Our target was human obscurin-like protein 1, and our binder was a nanobody. Every structure and binding effect I describe is a computed estimate that has not been tested at the bench.

The target sequence: GSSMKASSGDQGSPPCFLRRPRPVRVVSGAEAELKCVVLGEPPPVVVWEKGGQQLAASERLSFPADGAEHGLLLTAALPTDAGVYVCRARNAAGEAYAAAAVTVLEPPA

The starting nanobody: EVQLAESGGGLVEPGGSLRLSCAASGRTISDLSVGWGRQAPGKQRELVATISRRDRIFYVDSVKGRFTISRDNAKNTVYLQMNSLKPEDTAVYYCNAVIYLSDYSTTASWGQGTQVTVSS

Backbone model:
Amino acid sequence: GSSMKASSGDQGSPPCFLRRPRPVRVVSGAEAELKCVVLGEPPPVVVWEKGGQQLAASERLSFPADGAEHGLLLTAALPTDAGVYVCRARNAAGEAYAAAAVTVLEPPA
Amino acid sequence: EVQLAESGGGLVEPGGSLRLSCAASGRTISDLSVGWGRQAPGKQRELVATISRRDRIFYVDSVKGRFTISRDNAKNTVYLQMNSLKPEDTAVYYCNAVIYLSDYSTTASWGQGTQVTVSS
């Protein structure tokens, strides 16, 4: 049978993705955006990673957020931006991950 | 669908200036990402400058401080002001507009190009 675990839920609830980011396929030069919705108590801190490294904002890269909605926005996608991006959410109760690919299509020859 | 027509190319001496224009028809450009690419002989087409649909501007490093992209939504036209031109800027310059098929998928429309030649 099942056993009842004593909950130590002293810190709220761990991060949970209500909406995971979806893969995007954009032409070079296009604006590209990955979005997720992350719930948790306390509200999680969200960062975006590529190749195991946390990404920093730049002229082309920003991280818009509105409440539980978090994003990664590329102003103009370059071929070198292609790859798998990981959204990492963390609070005192735990952490969660979600990944999505960005594909950048080359311009015509 | 959008049609793009570039103009303003020509022959110019090093250090000179040119202003490229790209007239768009078929769709308004205010809701699109628009920009300029270029292709030198024997090289791949490269991005030069863009204005996103959120009015964010990007320049490749090789043109920063020398080129200025702008758009006039009332005239449905995109411009590239090119100052301090170098021989390395010699290329066919193409205007582009990004068509958003969905939030997750795009395609592009490109003009036929205008030649810019920088030589003494």

I number residues sequentially along each chain, without an antibody numbering scheme.

The nanobody's CDR3 lay along a target strand. Its Tyr104 and Thr106 made backbone hydrogen bonds with target Arg25, while its Val98 and Ala108 rested on target Val27. Target Glu31 sat in a loop, met by Ser52, Arg53 and Arg54 from CDR2 and Tyr100 from CDR3. Nearby, binder Phe58 leaned on target Arg60 and Ala76. The framework joined in, with Arg45 and Trp110 against target Pro107, Leu47 against target Gly29 and Leu78, and Lys64 paired with target Glu59.

## Round 1: R56N

The computed result for R56N was essentially unaltered binding. In CDR2, Arg56 had only grazed the target around Glu59, Leu73 and Thr75. The shorter, neutral asparagine settled against Thr75, while binder Thr50 lost touch with target Ala76. The arginine's charge apparently contributed little, and the starting design remained the running best.

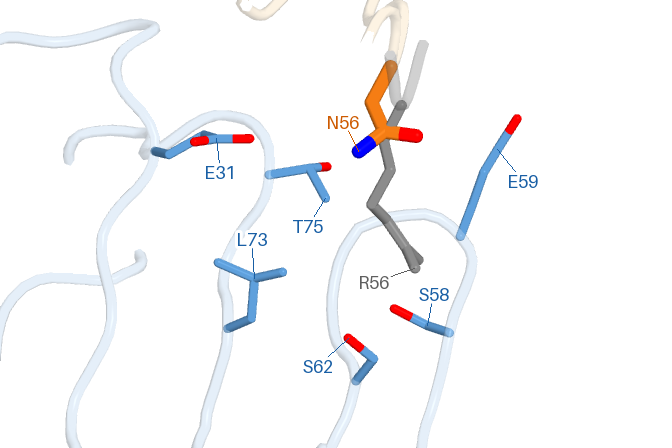
R56N near target Glu59, Leu73 and Thr75, with the old side chain gray, the new one orange and target residues blue. Each close-up shows one of several predicted models, with close polar atoms joined by dashes; some don't hold up in repeat predictions, and the text doesn't count them.

## Round 2: R54K and T106H

As I read the prediction, R54K with T106H was a large loss for binding. Arg54 had formed salt bridges with target Glu31 and Glu33, and Thr106 had hydrogen-bonded to the backbone of target Arg25 and Val27. The variant could not be placed reliably. Lysine lacks arginine's broad, forked tip, and histidine might crowd the strand, but I could not separate the two effects.

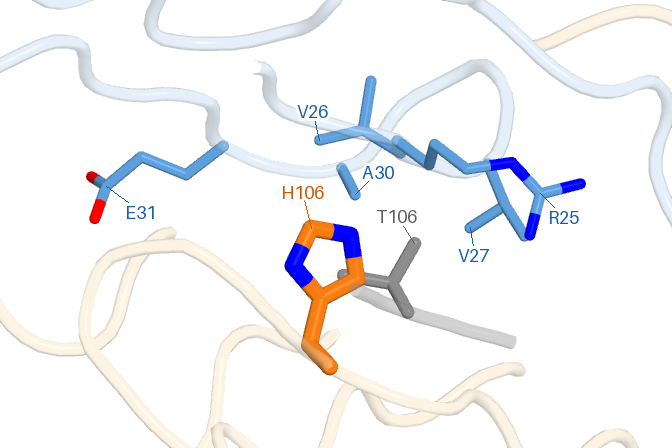
T106H beside target Arg25, Val26 and Val27.

## Round 3: A108M

In the model, the A108M variant seemed to bind less strongly than the running best. Both alanine and methionine touched target Val27 from this CDR3 position, so the contacts did not explain the drop. Perhaps the long, flexible side chain was harder to accommodate and offered nothing in return.

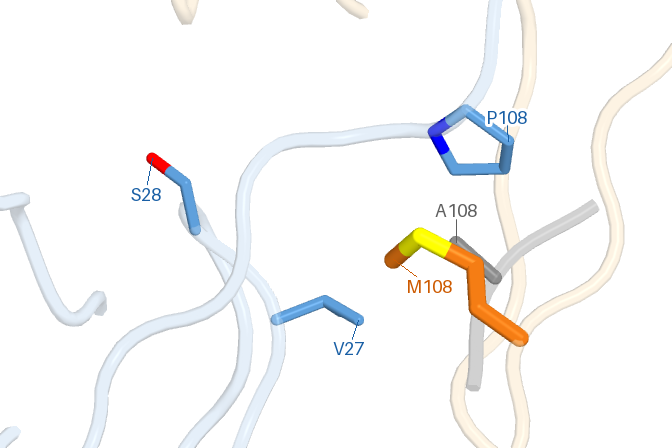
A108M with target Val27, Ser28 and Pro108.

## Round 4: S52K

With S52K, the nanobody was predicted to bind far less readily. Ser52 had hydrogen-bonded to target Glu31, and the lysine variant had no dependable placement. A positive charge beside a glutamate sounds attractive, but I suspect this spot had room only for a short side chain.

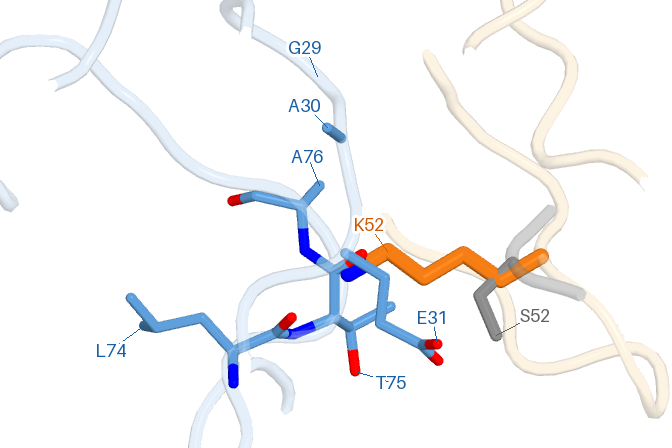
S52K laid onto the earlier design's pose, near target Ala30, Glu31 and Thr75.

## Round 5: F58D

The likely effect of F58D, by computation, was much weaker binding. The ring of Phe58 had covered target Arg60 and Ala76, and with aspartate the model found no convincing complex. Although aspartate could in principle pair with the arginine, this patch probably needed a broad surface to lie against.

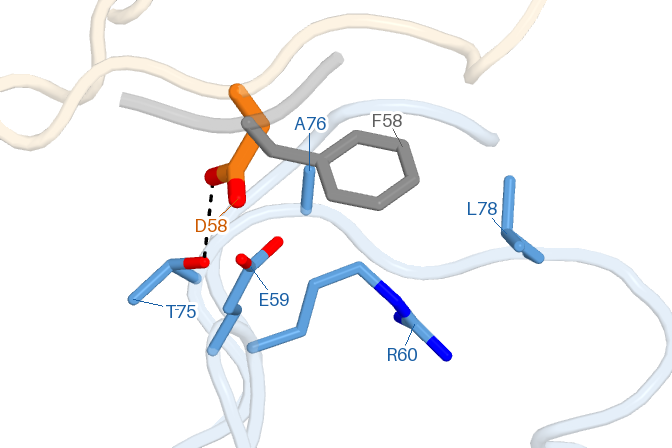
F58D among target Glu59, Arg60, Ala76 and Leu78.

## Round 6: Y104F

Y104F was expected to weaken binding. Phenylalanine kept the tyrosine's contacts with target Arg22 and Val24 and its backbone bond to Arg25. Elsewhere, binder Arg45 slipped off target Pro107, and binder Thr50 off target Ala76. Removing the hydroxyl may have shifted the whole fit, though the local contacts did not show how.

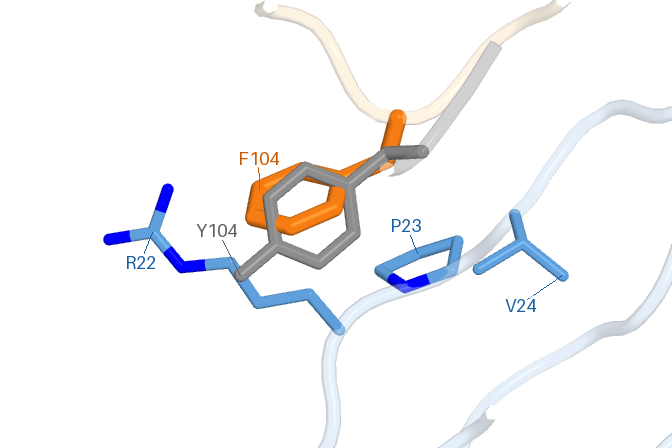
Y104F next to target Arg22, Pro23 and Val24.

## Round 7: S33Y and Y100L

For S33Y with Y100L, the calculation gave much weaker binding. Ser33 in CDR1 had just brushed target Glu31, while Tyr100 had lain against that residue and hydrogen-bonded to its backbone. No trustworthy complex emerged. Added bulk at 33 or the loss of the ring and hydroxyl at 100 could each have disturbed the site. Both swaps were dropped.

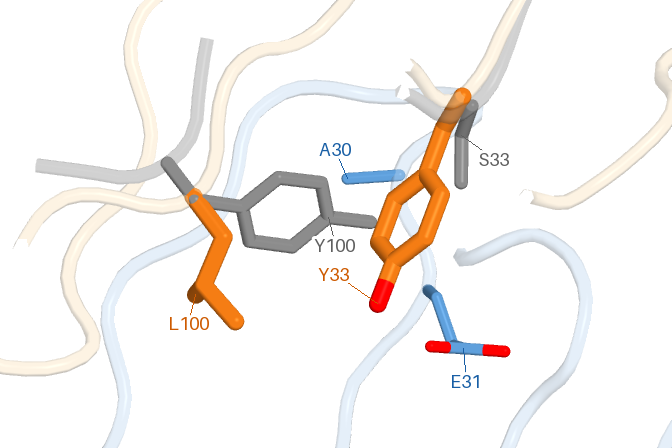
S33Y and Y100L laid onto the earlier design's pose, with target Ala30 and Glu31.

## Round 8: Y104S

To my eye, the prediction made Y104S a loss for binding. Serine was too short to replace the tyrosine ring across target Arg22 and Val24, which may have loosened this part of CDR3. The variant's position was too uncertain to tell whether the backbone bond to target Arg25 survived.

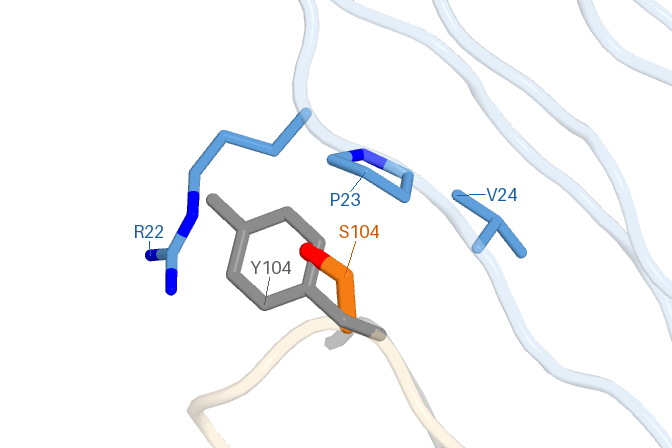
Y104S by target Arg22, Pro23 and Val24.

## Round 9: V98S

The V98S variant appeared, in the model, to bind about as strongly as the running best. Valine had touched target Val27 and Ala30, and the smaller, polar serine kept only Ala30. Meanwhile binder Thr50 reached target Gly29 and binder Arg56 reached target Leu73, possibly making up the difference. Valine stayed.

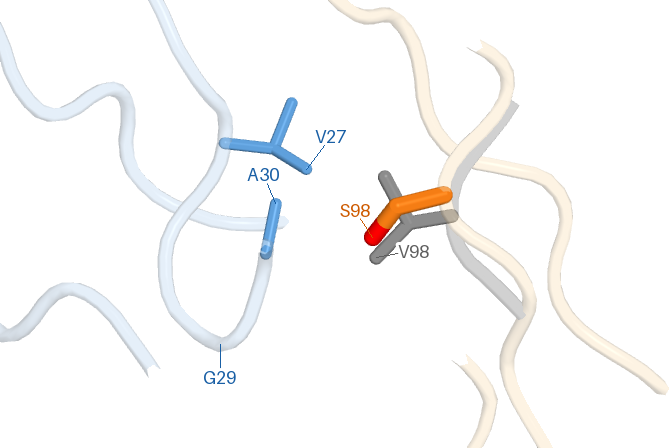
V98S facing target Val27, Gly29 and Ala30.

## Round 10: T106W

Carrying T106W, the binder was computed to engage the target far less readily. Thr106 had sat against target Val26, bonded to the backbone on either side of it. The tryptophan variant gave no reliable arrangement. As perhaps with histidine earlier, I inferred that a ring kept the chains from coming close enough to pair.

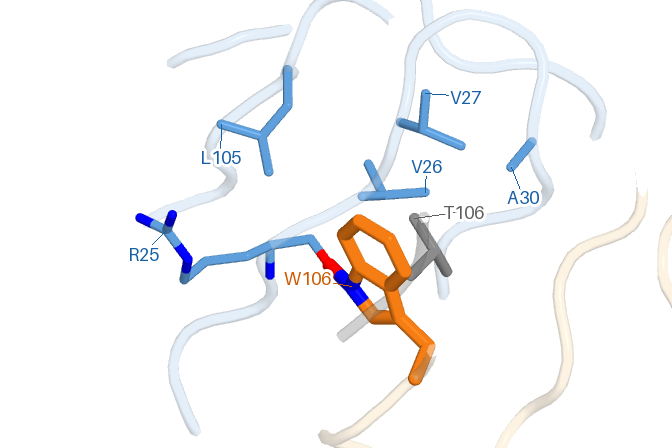
T106W alongside target Arg25, Val26, Val27 and Leu105.

## Round 11: T50Y and Y104D

The likely effect of T50Y with Y104D was that predicted binding got neither stronger nor weaker. Binder position 50 traded target Ala76 for Gly29, and binder Leu47 gained target Ser28. Asp104 made no lasting contact, binder Thr106 lost its backbone bond to target Arg25, and binder Arg45 left target Pro107.

The new contacts may have offset the losses, so the tyrosine at 104 was evidently dispensable in this setting. Neither swap was tested alone, and neither was kept.

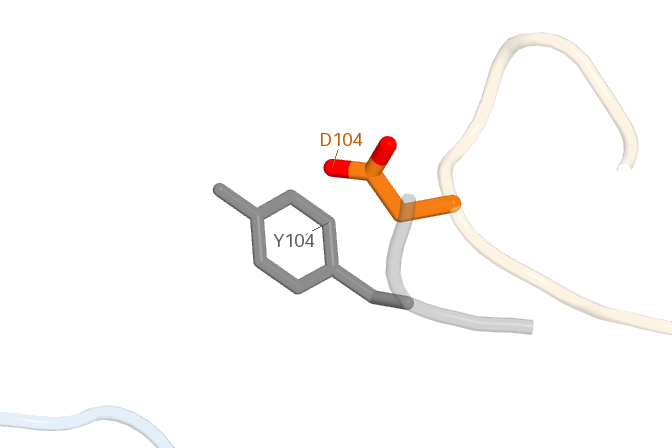
Y104D, with the old binder laid onto the new pose and no target residue close enough to draw.

## Round 12: R56K and S105Q

R56K with S105Q was expected to improve binding greatly. Lys56 rested on target Thr75, which arginine had only skimmed. In CDR3, Gln105 remained as marginal against target Arg25 as serine had been, and binder Thr50 lost target Ala76.

Asparagine at 56 had produced the same contact changes without a gain, so these did not explain the jump. I could credit only the pair, which became the running best.

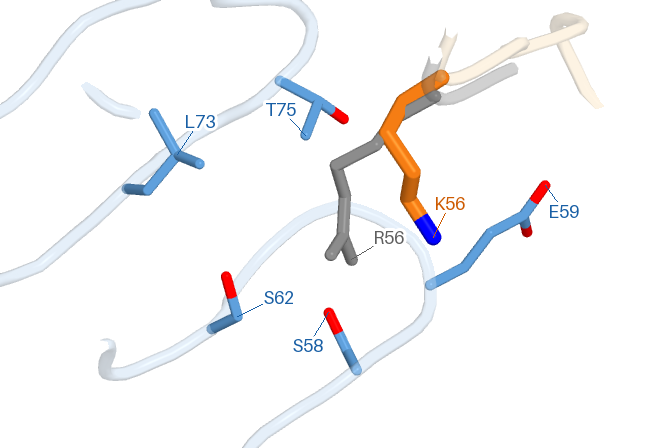
R56K near target Glu59, Leu73 and Thr75.

## Round 13: R53P

R53P came out of the calculation with far weaker binding than the new running best. Proline still touched target Glu31 but could not make arginine's salt bridge. Binder Arg54 also lost its close fit on Glu31 and its bridge to target Glu33, and binder Tyr100 lost its bond to the Glu31 backbone. Besides removing a charge, the rigid proline probably reshaped CDR2.

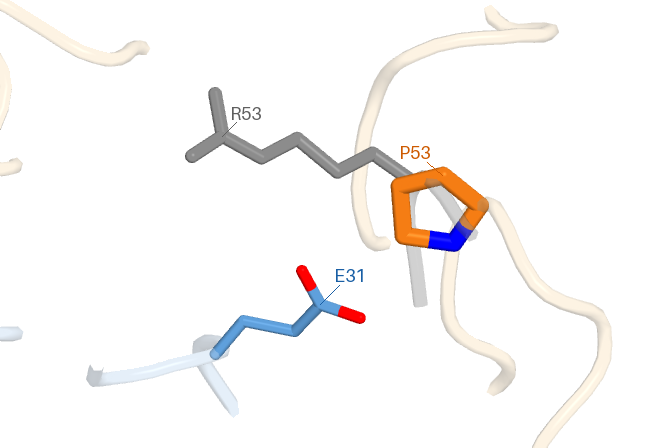
R53P at target Glu31.

## Round 14: S52R and F58Y

The way I saw the prediction, S52R with F58Y was a heavy loss for binding. Ser52 had nestled against target Glu31 with a hydrogen bond, and Phe58 had covered target Arg60, Ala76 and Leu78. The variant could not be positioned with any certainty. Given the lysine result at 52, I suspected the long arginine, but this round alone could not settle it.

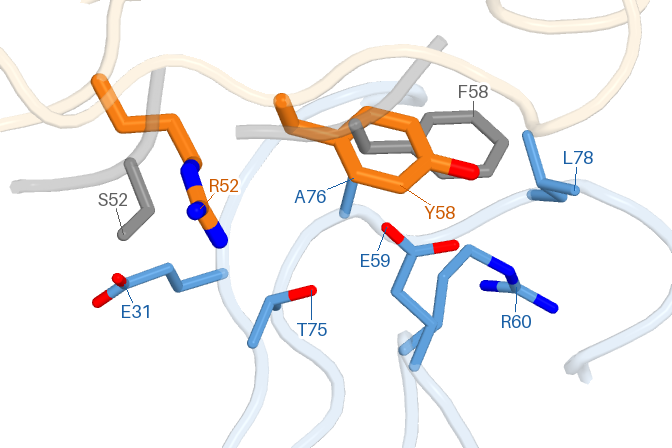
S52R and F58Y with target Glu31, Arg60, Ala76 and Leu78.

## Round 15: R53K

The modeled R53K variant seemed to bind less strongly than the running best. Lysine kept the charge and still touched target Glu31, yet the salt bridge disappeared, and binder Tyr100 no longer lay against that glutamate. Arginine's flat guanidinium group can meet both oxygens of a carboxylate, so its geometry probably mattered as well as its charge.

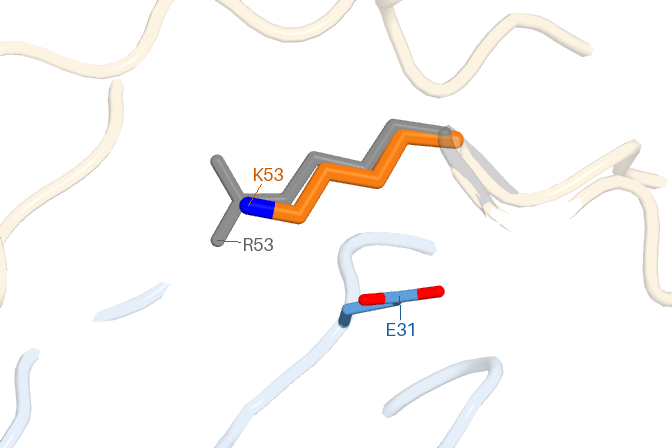
R53K at target Glu31.

## Round 16: F58Y

With F58Y alone, the nanobody was predicted to bind more readily. Tyrosine covered target Arg60, Ala76 and Leu78 just as phenylalanine had. Its hydroxyl may have suited the polar surroundings of the arginine, although no new bond appeared to explain the gain. The swap joined the running best, and it pointed to S52R as the likely trouble in round 14.

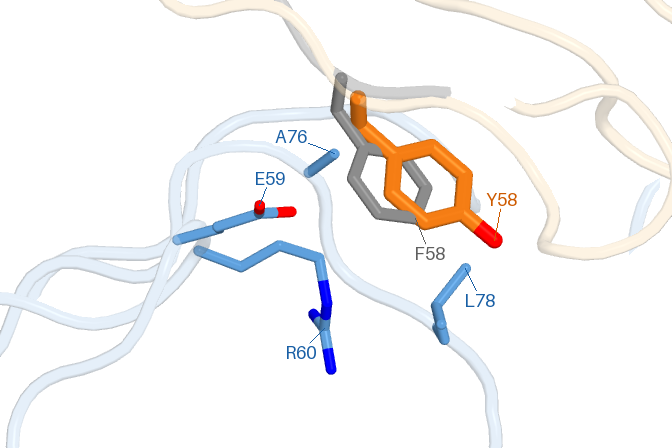
F58Y among target Glu59, Arg60, Ala76 and Leu78.

## Round 17: T106S

The likely effect of T106S was stronger binding, according to the model. Serine kept the hydrogen bonds to the backbone of target Arg25 and Val27, while giving up threonine's contacts with Val26 and Ala30. Losing a methyl group may have let the chains pair more comfortably, consistent with the poor showing of both variants with a ring here. This swap was also kept.

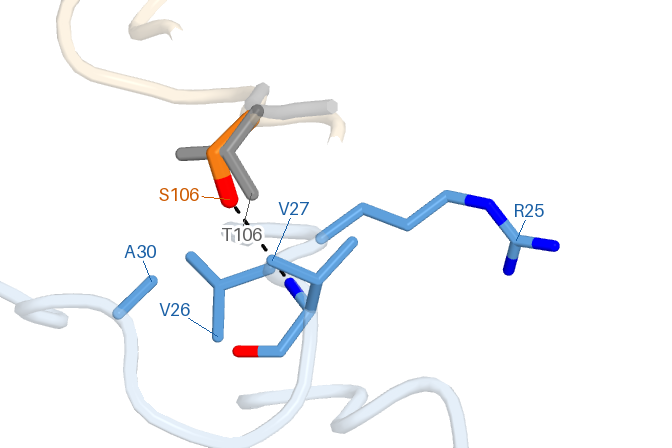
T106S against target Arg25, Val26, Val27 and Ala30.

## What this target wanted

The best design overall carried R56K, F58Y, S105Q and T106S. It was predicted to bind far better than the starting nanobody, with a confidently modeled interface.

Its sequence: EVQLAESGGGLVEPGGSLRLSCAASGRTISDLSVGWGRQAPGKQRELVATISRRDKIYYVDSVKGRFTISRDNAKNTVYLQMNSLKPEDTAVYYCNAVIYLSDYQSTASWGQGTQVTVSS

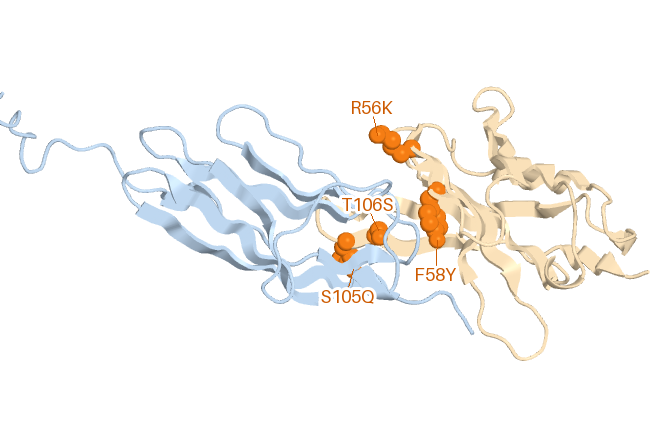
The final complex, with the target pale blue, the binder pale orange and the side chains that differ from the start as orange spheres.

Around target Glu31 and Glu33, the predictions favored a small serine at binder position 52 and arginine at 53. Arg54 and Tyr100 completed that network, though each was changed only as part of a pair. Along the target strand from Val24 to Val27, they favored backbone pairing, with serine at binder 106, alanine at 108 and tyrosine over phenylalanine or serine at 104. Position 98 tolerated serine in place of valine.

Over target Arg60, Ala76 and Leu78, they favored an aromatic ring at binder 58, with tyrosine the best tried. Lys56 and Gln105 were favored together, for reasons that stayed unclear. The framework contacts with target Gly29, Glu59, Pro107 and Pro108 were present in the final design, but their worth was never tested directly.

The predictions argued against long, charged side chains at binder 52, proline or lysine at 53, aspartate at 58, and added bulk at 106 or 108.